Reshaping a minibinder against a DUF4376 protein

The target is a DUF4376 domain-containing protein from Nitrobacteraceae. The site of interest combines loops with a stretch of helix and offers aromatic rings, prolines and a few charged side chains.

Target sequence: MRYNPLDWYWLADDGRVYSSAQQARVPDDDAAWLVRQGSGAWTPWPRDEAGEQTDAALQWVLAPYGLFVDLLAYAADARWRREVGGITVAGVSVATDDRSKQMIIGARIAADADSNWSTSWVAADGSIVPVNATTIIAISDAVQAHVNDCFTAYALVKADIDSGEITTIAEIDAAFAA

Starting minibinder, 71 residues: VGEIDPDMSEEEAIEQLREAAEEYGVDFSEFFDENGRLKEAPISRFFARHLRKSPGRNLADLFLFLLSFMR

A model of the two together, with the target as the first chain:
């Protein structure tokens, strides 16, 4: 059988079945699954280091193909992409990746200790911007608010996924685009 | 690990697994039972460890291809 991770099935020992074409669990009596089971278009559900066939272990295998085990896994990734996507504060383009957030915390600590603190900051767009203590404190506060906003949006999206009010990737993307 | 040919044989996939085991310093013989057949659990653990650390399409392709011979 020709391997195709974009149109494939994973079967767990307990009967759980995941379909990559649907990016969802399917019933073990699903007609398309039963046809594919007979033709060999499936593999065992992956195991974690403890030997357990978990959603996390499957997600590790799916990620290189841009696939998600469920809508919550997609929403978590969308939240992360927004979090690290940068913000603009007081006309300064600020990177918000993990390294940039750490540097901003360090600069905030220095500015809290010295009201005359200043630096030449490399903005996210590559420009060099003079930044004083007041400005770096404002940047630090805005970055924390941005991260909080991302997790607040995620919590709402999760609730809507759990209730069935969000059922598609497009709805998730729309919720994080605001 | 290089690009995986979706038409490769089981023997070619096993050779790729040998190369991966050597690269990561893992005893290749641990992937086989006393009858010379692939053992799913040790292989799954190996790939889970390395896909979590360094996700990559080639490694994922090899893993899924090997799994197809063990079902």

The binder's second and third helices face the target's Tyr3 and Trp10, its loop from Gly40 to Gln53, and its helical residues from Trp60 to Tyr65. All structures and binding effects described here are computed predictions, not laboratory measurements. Each step makes one or more replacements in the incumbent, the best binder so far, and is judged against it.

Q: Step 1 is Gly56Asn, at a loop glycine that only grazes target Pro64. What happens?

A: Predicted binding is stronger, and the variant becomes the incumbent. Asn56 also just grazes that proline, but binder Pro55 now rests on it and binder Leu51 reaches target Trp60. Binder Arg52 loses its salt bridge to target Glu49. The benefit may be indirect, with the less flexible asparagine steadying the turn into the third helix.

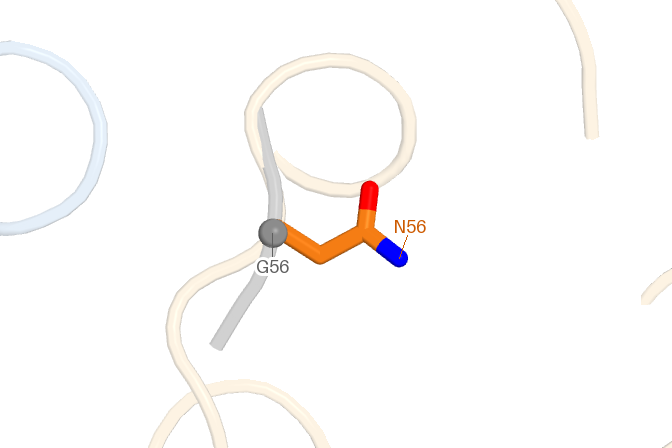
Gly56Asn is shown with the old side chain gray and the new one orange; target residues, blue in close-ups, are too distant to appear here. These views use one predicted model apiece and draw its polar contacts as dashes; the text follows the consensus of the predictions, so the two can differ.

Q: Step 2 combines Leu51Ile, Leu64Phe and Arg71Glu. Leu51 touches target Trp60 and Val61, Leu64 lies among target Tyr3, Trp10, Val61 and Tyr65, and Arg71 hydrogen-bonds to the backbone of target Gly40 and Trp42. How does the trio fare?

A: It gives a predicted gain, and all three replacements carry forward. Ile51 touches target Val61 and Pro64, Phe64 keeps the leucine's partners, and Glu71 makes no lasting contact. A better fit against the largely nonpolar surface may be responsible, though this step cannot apportion credit.

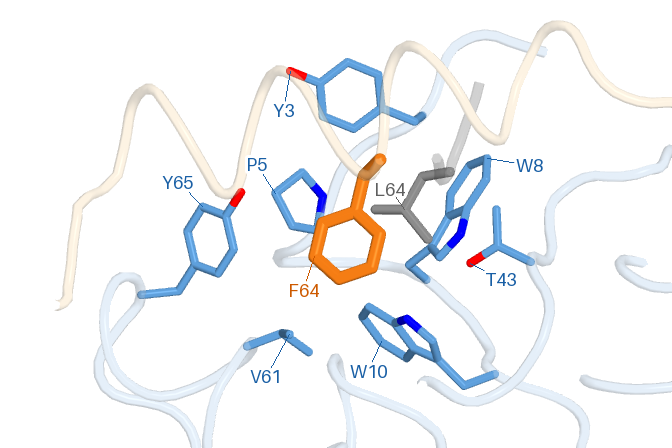
Leu64Phe is shown with target Tyr3, Trp8, Trp10, Val61 and Tyr65.

Q: Step 3 pairs Pro6Asp with Asn56Met. Both sit in loops, Pro6 brushing target Arg2 and Asn56 brushing target Pro64. What is the effect?

A: Predicted binding is far weaker, and the incumbent stays. The binder can no longer be placed reliably. Such light contacts do not explain the loss; either residue may help hold its loop in shape.

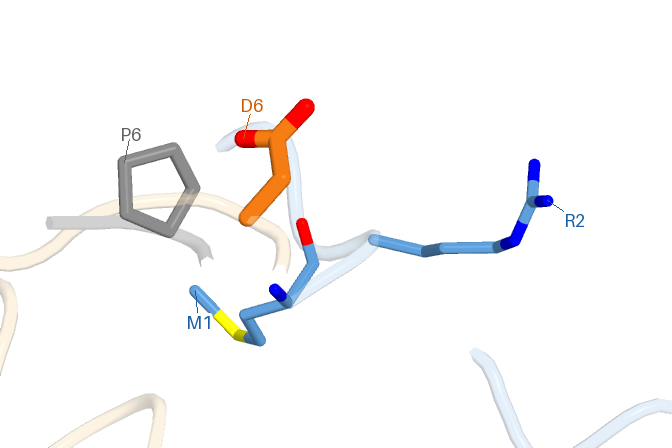
Pro6Asp is shown beside target Met1 and Arg2.

Q: Step 4 makes Glu40Asp, Asn56Thr and Arg57Phe. Glu40, in the second helix, touches target Pro44 and forms a salt bridge with target Arg47. Asn56 skims target Pro64, and Arg57, in the third helix, leans on target Tyr65. What follows?

A: The set is predicted to destabilize the complex greatly, leaving no dependable binding geometry, and is dropped. Aspartate keeps the charge but may be too short for the salt bridge, although either other replacement could be responsible.

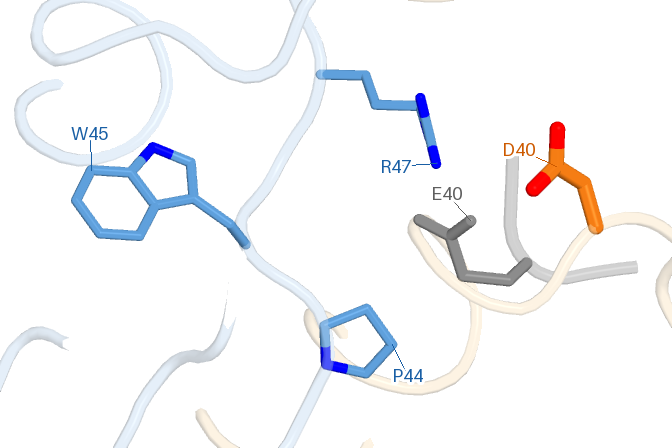
Glu40Asp is laid onto the incumbent's pose near target Pro44, Trp45 and Arg47.

Q: Step 5 brings Ser44Asp, Arg45Thr and Arg57Leu. In the second helix, Ser44 hydrogen-bonds to the backbone of target Arg47 and Arg45 touches target Gly51, while Arg57 meets target Tyr65. How does binding respond?

A: There is a large predicted loss, with no trustworthy arrangement of the chains, so the incumbent holds. Removing two positive charges and adding a negative one may suit the target's Asp48 and Glu49 poorly.

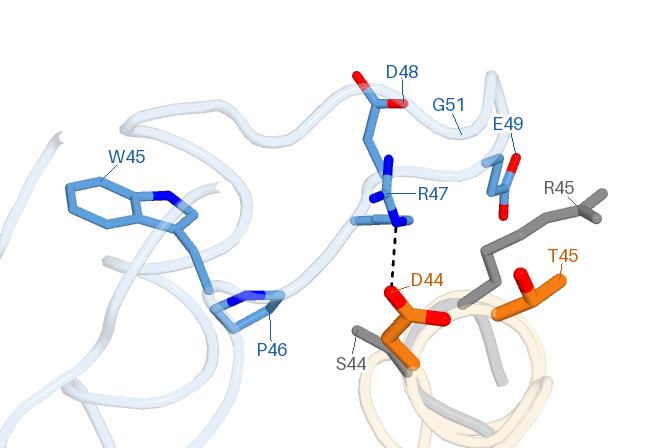
Ser44Asp and Arg45Thr are shown with target Arg47, Asp48, Glu49 and Gly51.

Q: Step 6 is Glu71Arg, restoring the original final residue where glutamate has no lasting target contact. What does it do?

A: It is predicted to be neutral, and Glu71 stays. Arg71 regains its hydrogen bonds to the backbone of target Gly40 and Trp42, while binder Phe64 trades target Val61 and Tyr65 for Asn4, Pro5 and Trp8. Bonds made by a mobile chain end may be worth little. The gain in step 2 therefore probably comes from position 51, position 64 or both.

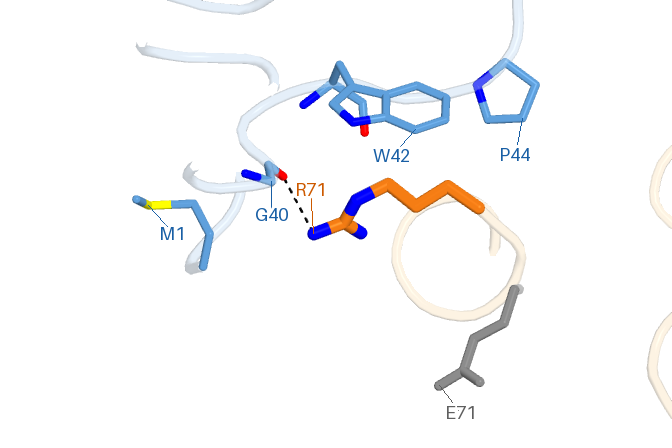
Glu71Arg is shown near target Gly40, Trp42 and Pro44, with the old binder laid onto the new pose.

Q: Step 7, Phe65Tyr, adds a hydroxyl to a third-helix ring that rests on target Tyr3. What is the result?

A: The replacement is predicted to weaken binding sharply and is not kept. The new contacts are uncertain, but the hydroxyl may crowd its neighbors or be shielded from water without finding a hydrogen-bond partner.

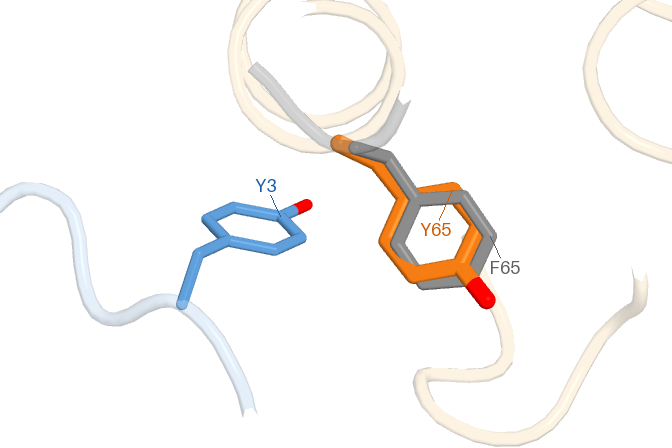
Phe65Tyr is shown next to target Tyr3.

Q: Step 8 joins Glu40Phe and Ala48Gly in the second helix. Glu40 pairs with target Arg47, and Ala48 lightly touches target Arg47, Trp60 and Val61. How do they fare?

A: Together they are predicted to be strongly deleterious, with no settled placement, and are discarded. Phenylalanine cannot form the salt bridge and glycine tends to loosen helices, so either could contribute.

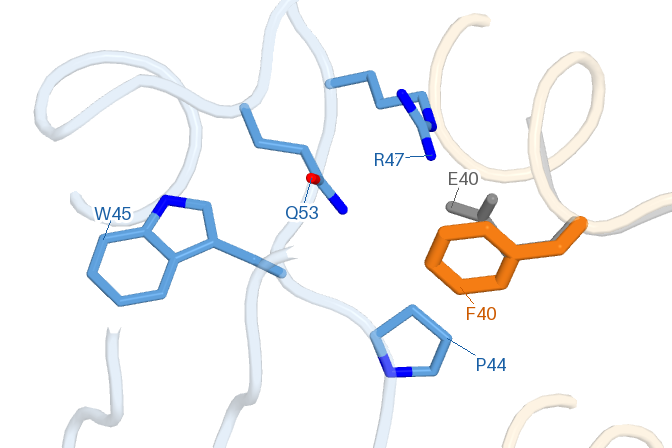
Glu40Phe is overlaid on the incumbent's pose with target Pro44, Trp45, Arg47 and Gln53.

Q: Step 9 tries Ala48Leu, Asn56Arg and Asp61Ser. Ala48 and Asn56 make only glancing contacts, whereas Asp61, in the third helix, hydrogen-bonds to target Tyr65. What happens?

A: Predicted binding is much weaker, the docking is unresolved, and the incumbent remains. Serine may fall short of that tyrosine, or leucine may not fit where alanine does.

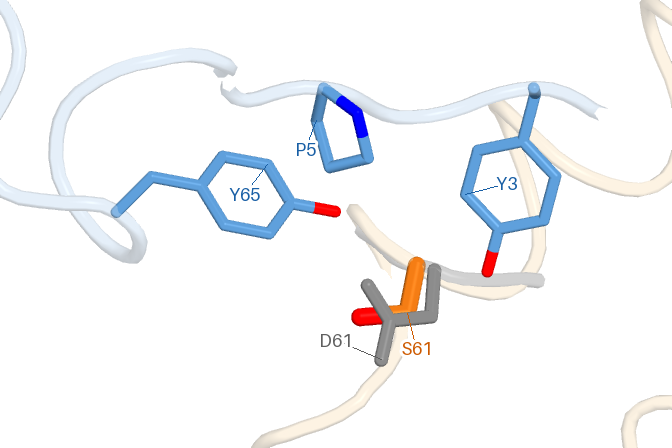
Asp61Ser is laid onto the incumbent's pose beside target Tyr3, Pro5 and Tyr65.

Q: Step 10 is Ala48Ile alone, at the alanine that skims target Arg47, Trp60 and Val61. What does a larger side chain do here?

A: It brings a large predicted loss and is set aside. No reliable complex emerges, but a branched side chain may lack room, and isoleucine favors helices less than alanine does. A light contact need not mean there is space to fill.

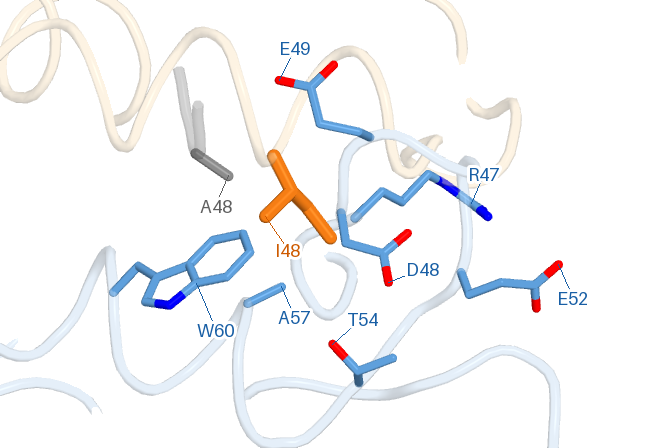
Ala48Ile is superposed on the incumbent's pose near target Arg47, Glu49, Ala57 and Trp60.

Q: Step 11 combines Lys53Gly, Asp61Ala and Phe64Tyr. Lys53, in the second helix, has no persistent target contact, Asp61 bonds to target Tyr65, and Phe64 touches target Tyr3, Trp10, Val61 and Tyr65. What is the outcome?

A: The combination is predicted to destabilize the complex severely, leaving its geometry in doubt, and is rejected. A loosened helix, a lost side-chain hydrogen bond and a buried hydroxyl are all plausible causes.

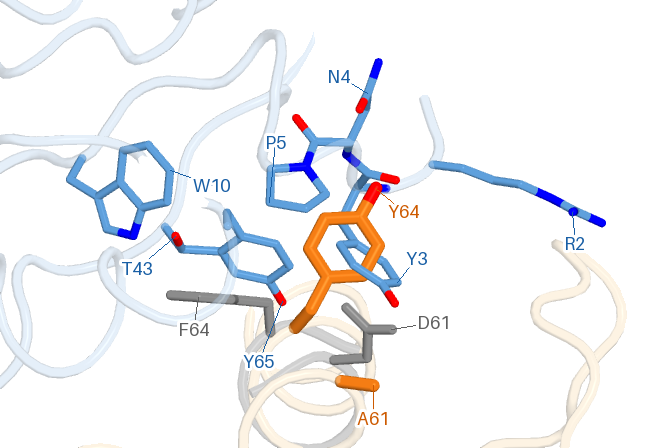
Phe64Tyr and Asp61Ala are laid onto the incumbent's pose with target Tyr3, Trp10, Thr43 and Tyr65.

Q: Step 12 makes Ser44Asn, Ala48Ser and Phe64Ile. Ser44 bonds to the backbone of target Arg47, Ala48 brushes target Trp60, and Phe64 sits among target Tyr3, Trp10 and Tyr65. How does this compare?

A: Predicted binding is far weaker, with no clear binding mode, and nothing carries forward. The replacements may disturb the second helix's close approach or the packing at position 64; their effects cannot be separated.

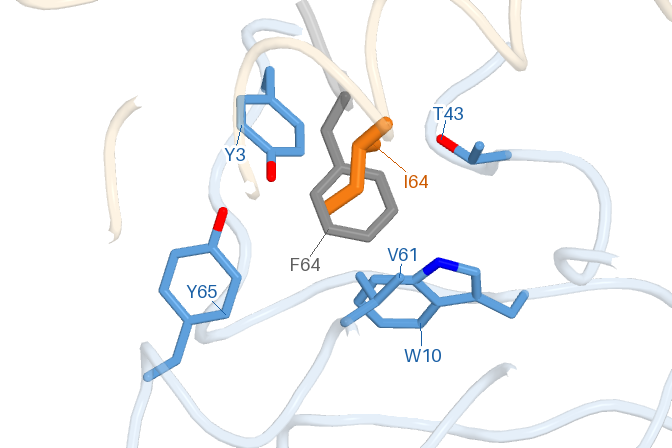
Phe64Ile is shown with target Tyr3, Trp10, Thr43, Val61 and Tyr65.

Q: Step 13 is Ala60Trp. This third-helix alanine lies against target Pro64 and Tyr65 and has a backbone hydrogen bond to the latter. What follows?

A: Tryptophan is predicted to be highly deleterious, so alanine stays. The variant cannot be positioned with confidence, probably because the bulky ring holds the helix away from a surface that a methyl group fits closely.

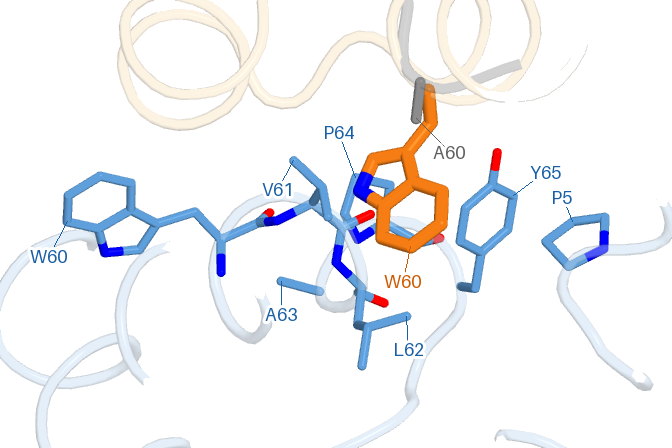
Ala60Trp is overlaid on the incumbent's pose near target Trp60, Val61, Pro64 and Tyr65.

Q: Step 14, Arg52Ala, shortens a second-helix side chain that lies on target Trp60 and Trp80. What is the effect?

A: It is predicted to weaken binding greatly, with no dependable structure for the pair, and Arg52 is retained. Arginine's long chain and flat, charged tip suit tryptophan rings, which alanine probably cannot reach.

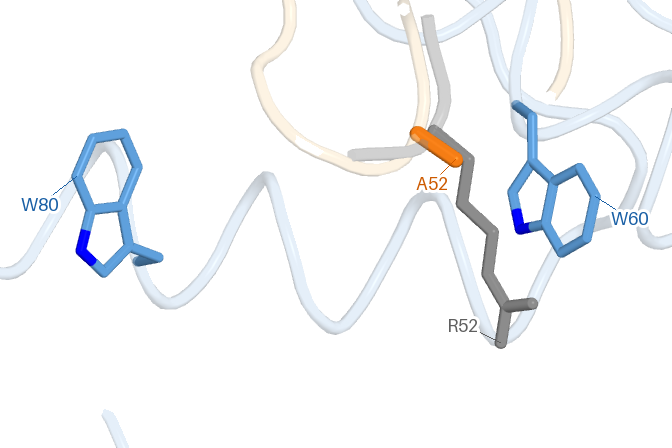
Arg52Ala is shown with target Trp60 and Trp80.

Q: Step 15 brings Arg45Ala, Ile51Phe and Leu67Arg. Arg45 touches target Gly51, Ile51 meets target Val61 and Pro64, and Leu67, in the third helix, covers target Thr43 and Pro44. How does the set fare?

A: A large predicted loss leaves the incumbent in place and the variant's contacts unknown. Phenylalanine may be too bulky at position 51, or arginine may put charge on a patch better suited to leucine.

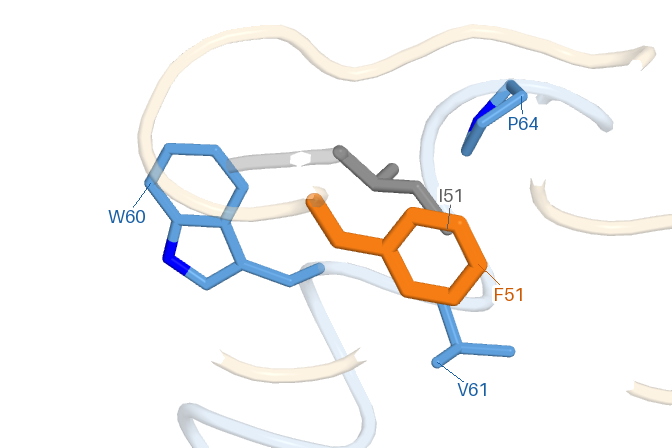
Ile51Phe is shown beside target Trp60, Val61 and Pro64.

Q: Step 16 pairs Ser44Phe with Arg57Gln. Ser44 bonds to the backbone of target Arg47, and Arg57 rests on target Tyr65. What happens?

A: Predicted binding is much weaker, no convincing complex forms, and the pair is dropped. Phenylalanine lacks serine's hydroxyl and may crowd the target loop, while glutamine may cover the tyrosine less well.

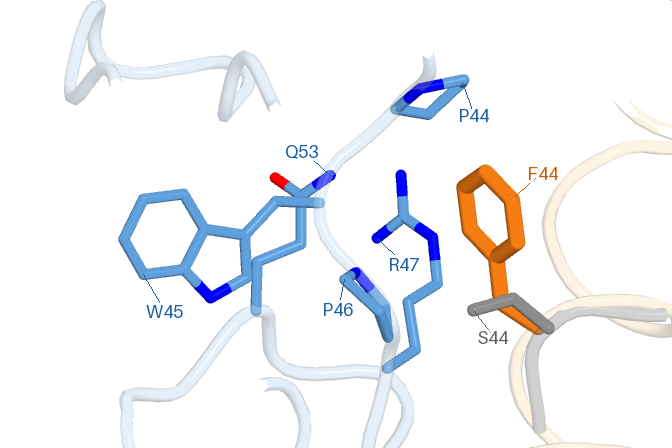
Ser44Phe is laid onto the incumbent's pose with target Pro44, Trp45, Pro46 and Arg47.

Q: Step 17 is Arg57Ala by itself, trimming the side chain that leans on target Tyr65. What is the result?

A: It is predicted to destabilize the complex greatly, leaving the binder's position uncertain, so Arg57 stays. Its contact with the aromatic ring appears important, and losing this arginine might also account for steps 4, 5 and 16.

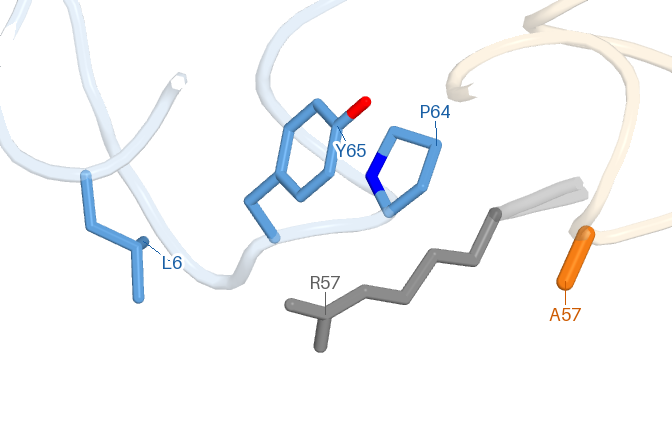
Arg57Ala is superposed on the incumbent's pose near target Leu6, Pro64 and Tyr65.

Q: Step 18 combines Phe63Tyr and Phe64Thr in the third helix. Phe63 touches target Pro46 and Val61, and Phe64 touches target Tyr3, Trp10, Val61 and Tyr65. How does binding respond?

A: The pair is predicted to strengthen binding and gives a new incumbent. Tyr63 keeps the old contacts, adds target Thr43 and hydrogen-bonds to the backbone of target Pro44. Thr64 sits against target Tyr3, Trp8 and Trp10, with a backbone hydrogen bond to target Thr43. Binder Ile4 and Ala48 gain contacts with target Tyr3 and Trp60 respectively, while binder Arg45 leaves target Gly51 and binder Leu67 leaves target Thr43. The new bonds to the target loop may explain the gain, but neither replacement is tested alone.

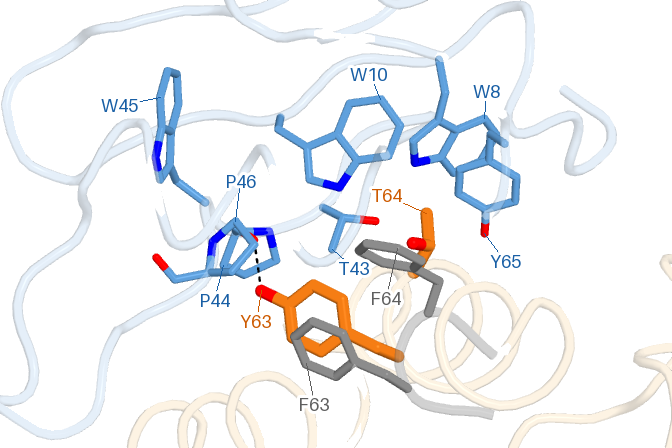
Phe63Tyr and Phe64Thr are shown with target Trp8, Trp10, Thr43, Pro44 and Pro46.

This variant is the best of the series, with a confidently modelled interface and far stronger predicted binding than the start. It differs from the start by Leu51Ile, Gly56Asn, Phe63Tyr, Leu64Thr and Arg71Glu.

Final sequence: VGEIDPDMSEEEAIEQLREAAEEYGVDFSEFFDENGRLKEAPISRFFARHIRKSPNRNLADLYTFLLSFME

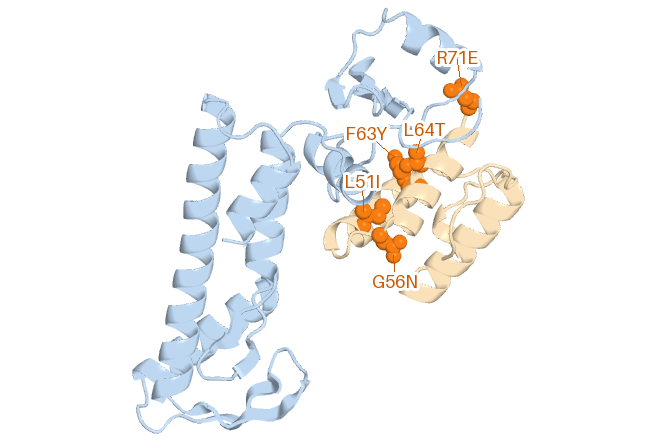
The whole final complex is shown with the target pale blue, the binder pale orange and the side chains that differ from the start as orange spheres.

Against this target, the predictions favor a binder that covers the aromatic rings: Arg52 on target Trp60 and Trp80, Arg57 on target Tyr65, and Phe65 on target Tyr3. They also favor small side chains at binder positions 48 and 60. Single replacements support each of these preferences, as well as asparagine over glycine at loop position 56.

Evidence from combined replacements is less direct. It favors aliphatic Ile51 against target Val61 and Pro64, and Tyr63 with Thr64 for packing and hydrogen bonding at target Thr43 and Pro44. The best binder also keeps acidic Glu40 and small, polar Ser44 at target Arg47, Asp61 bonded to target Tyr3 and Tyr65, and nonpolar Leu67 on target Pro44. Position 71 accepts glutamate or arginine. The predictions argue against adding bulk at binder positions 48 and 60, trimming the arginines at 52 and 57, or putting a hydroxyl on the ring at 65.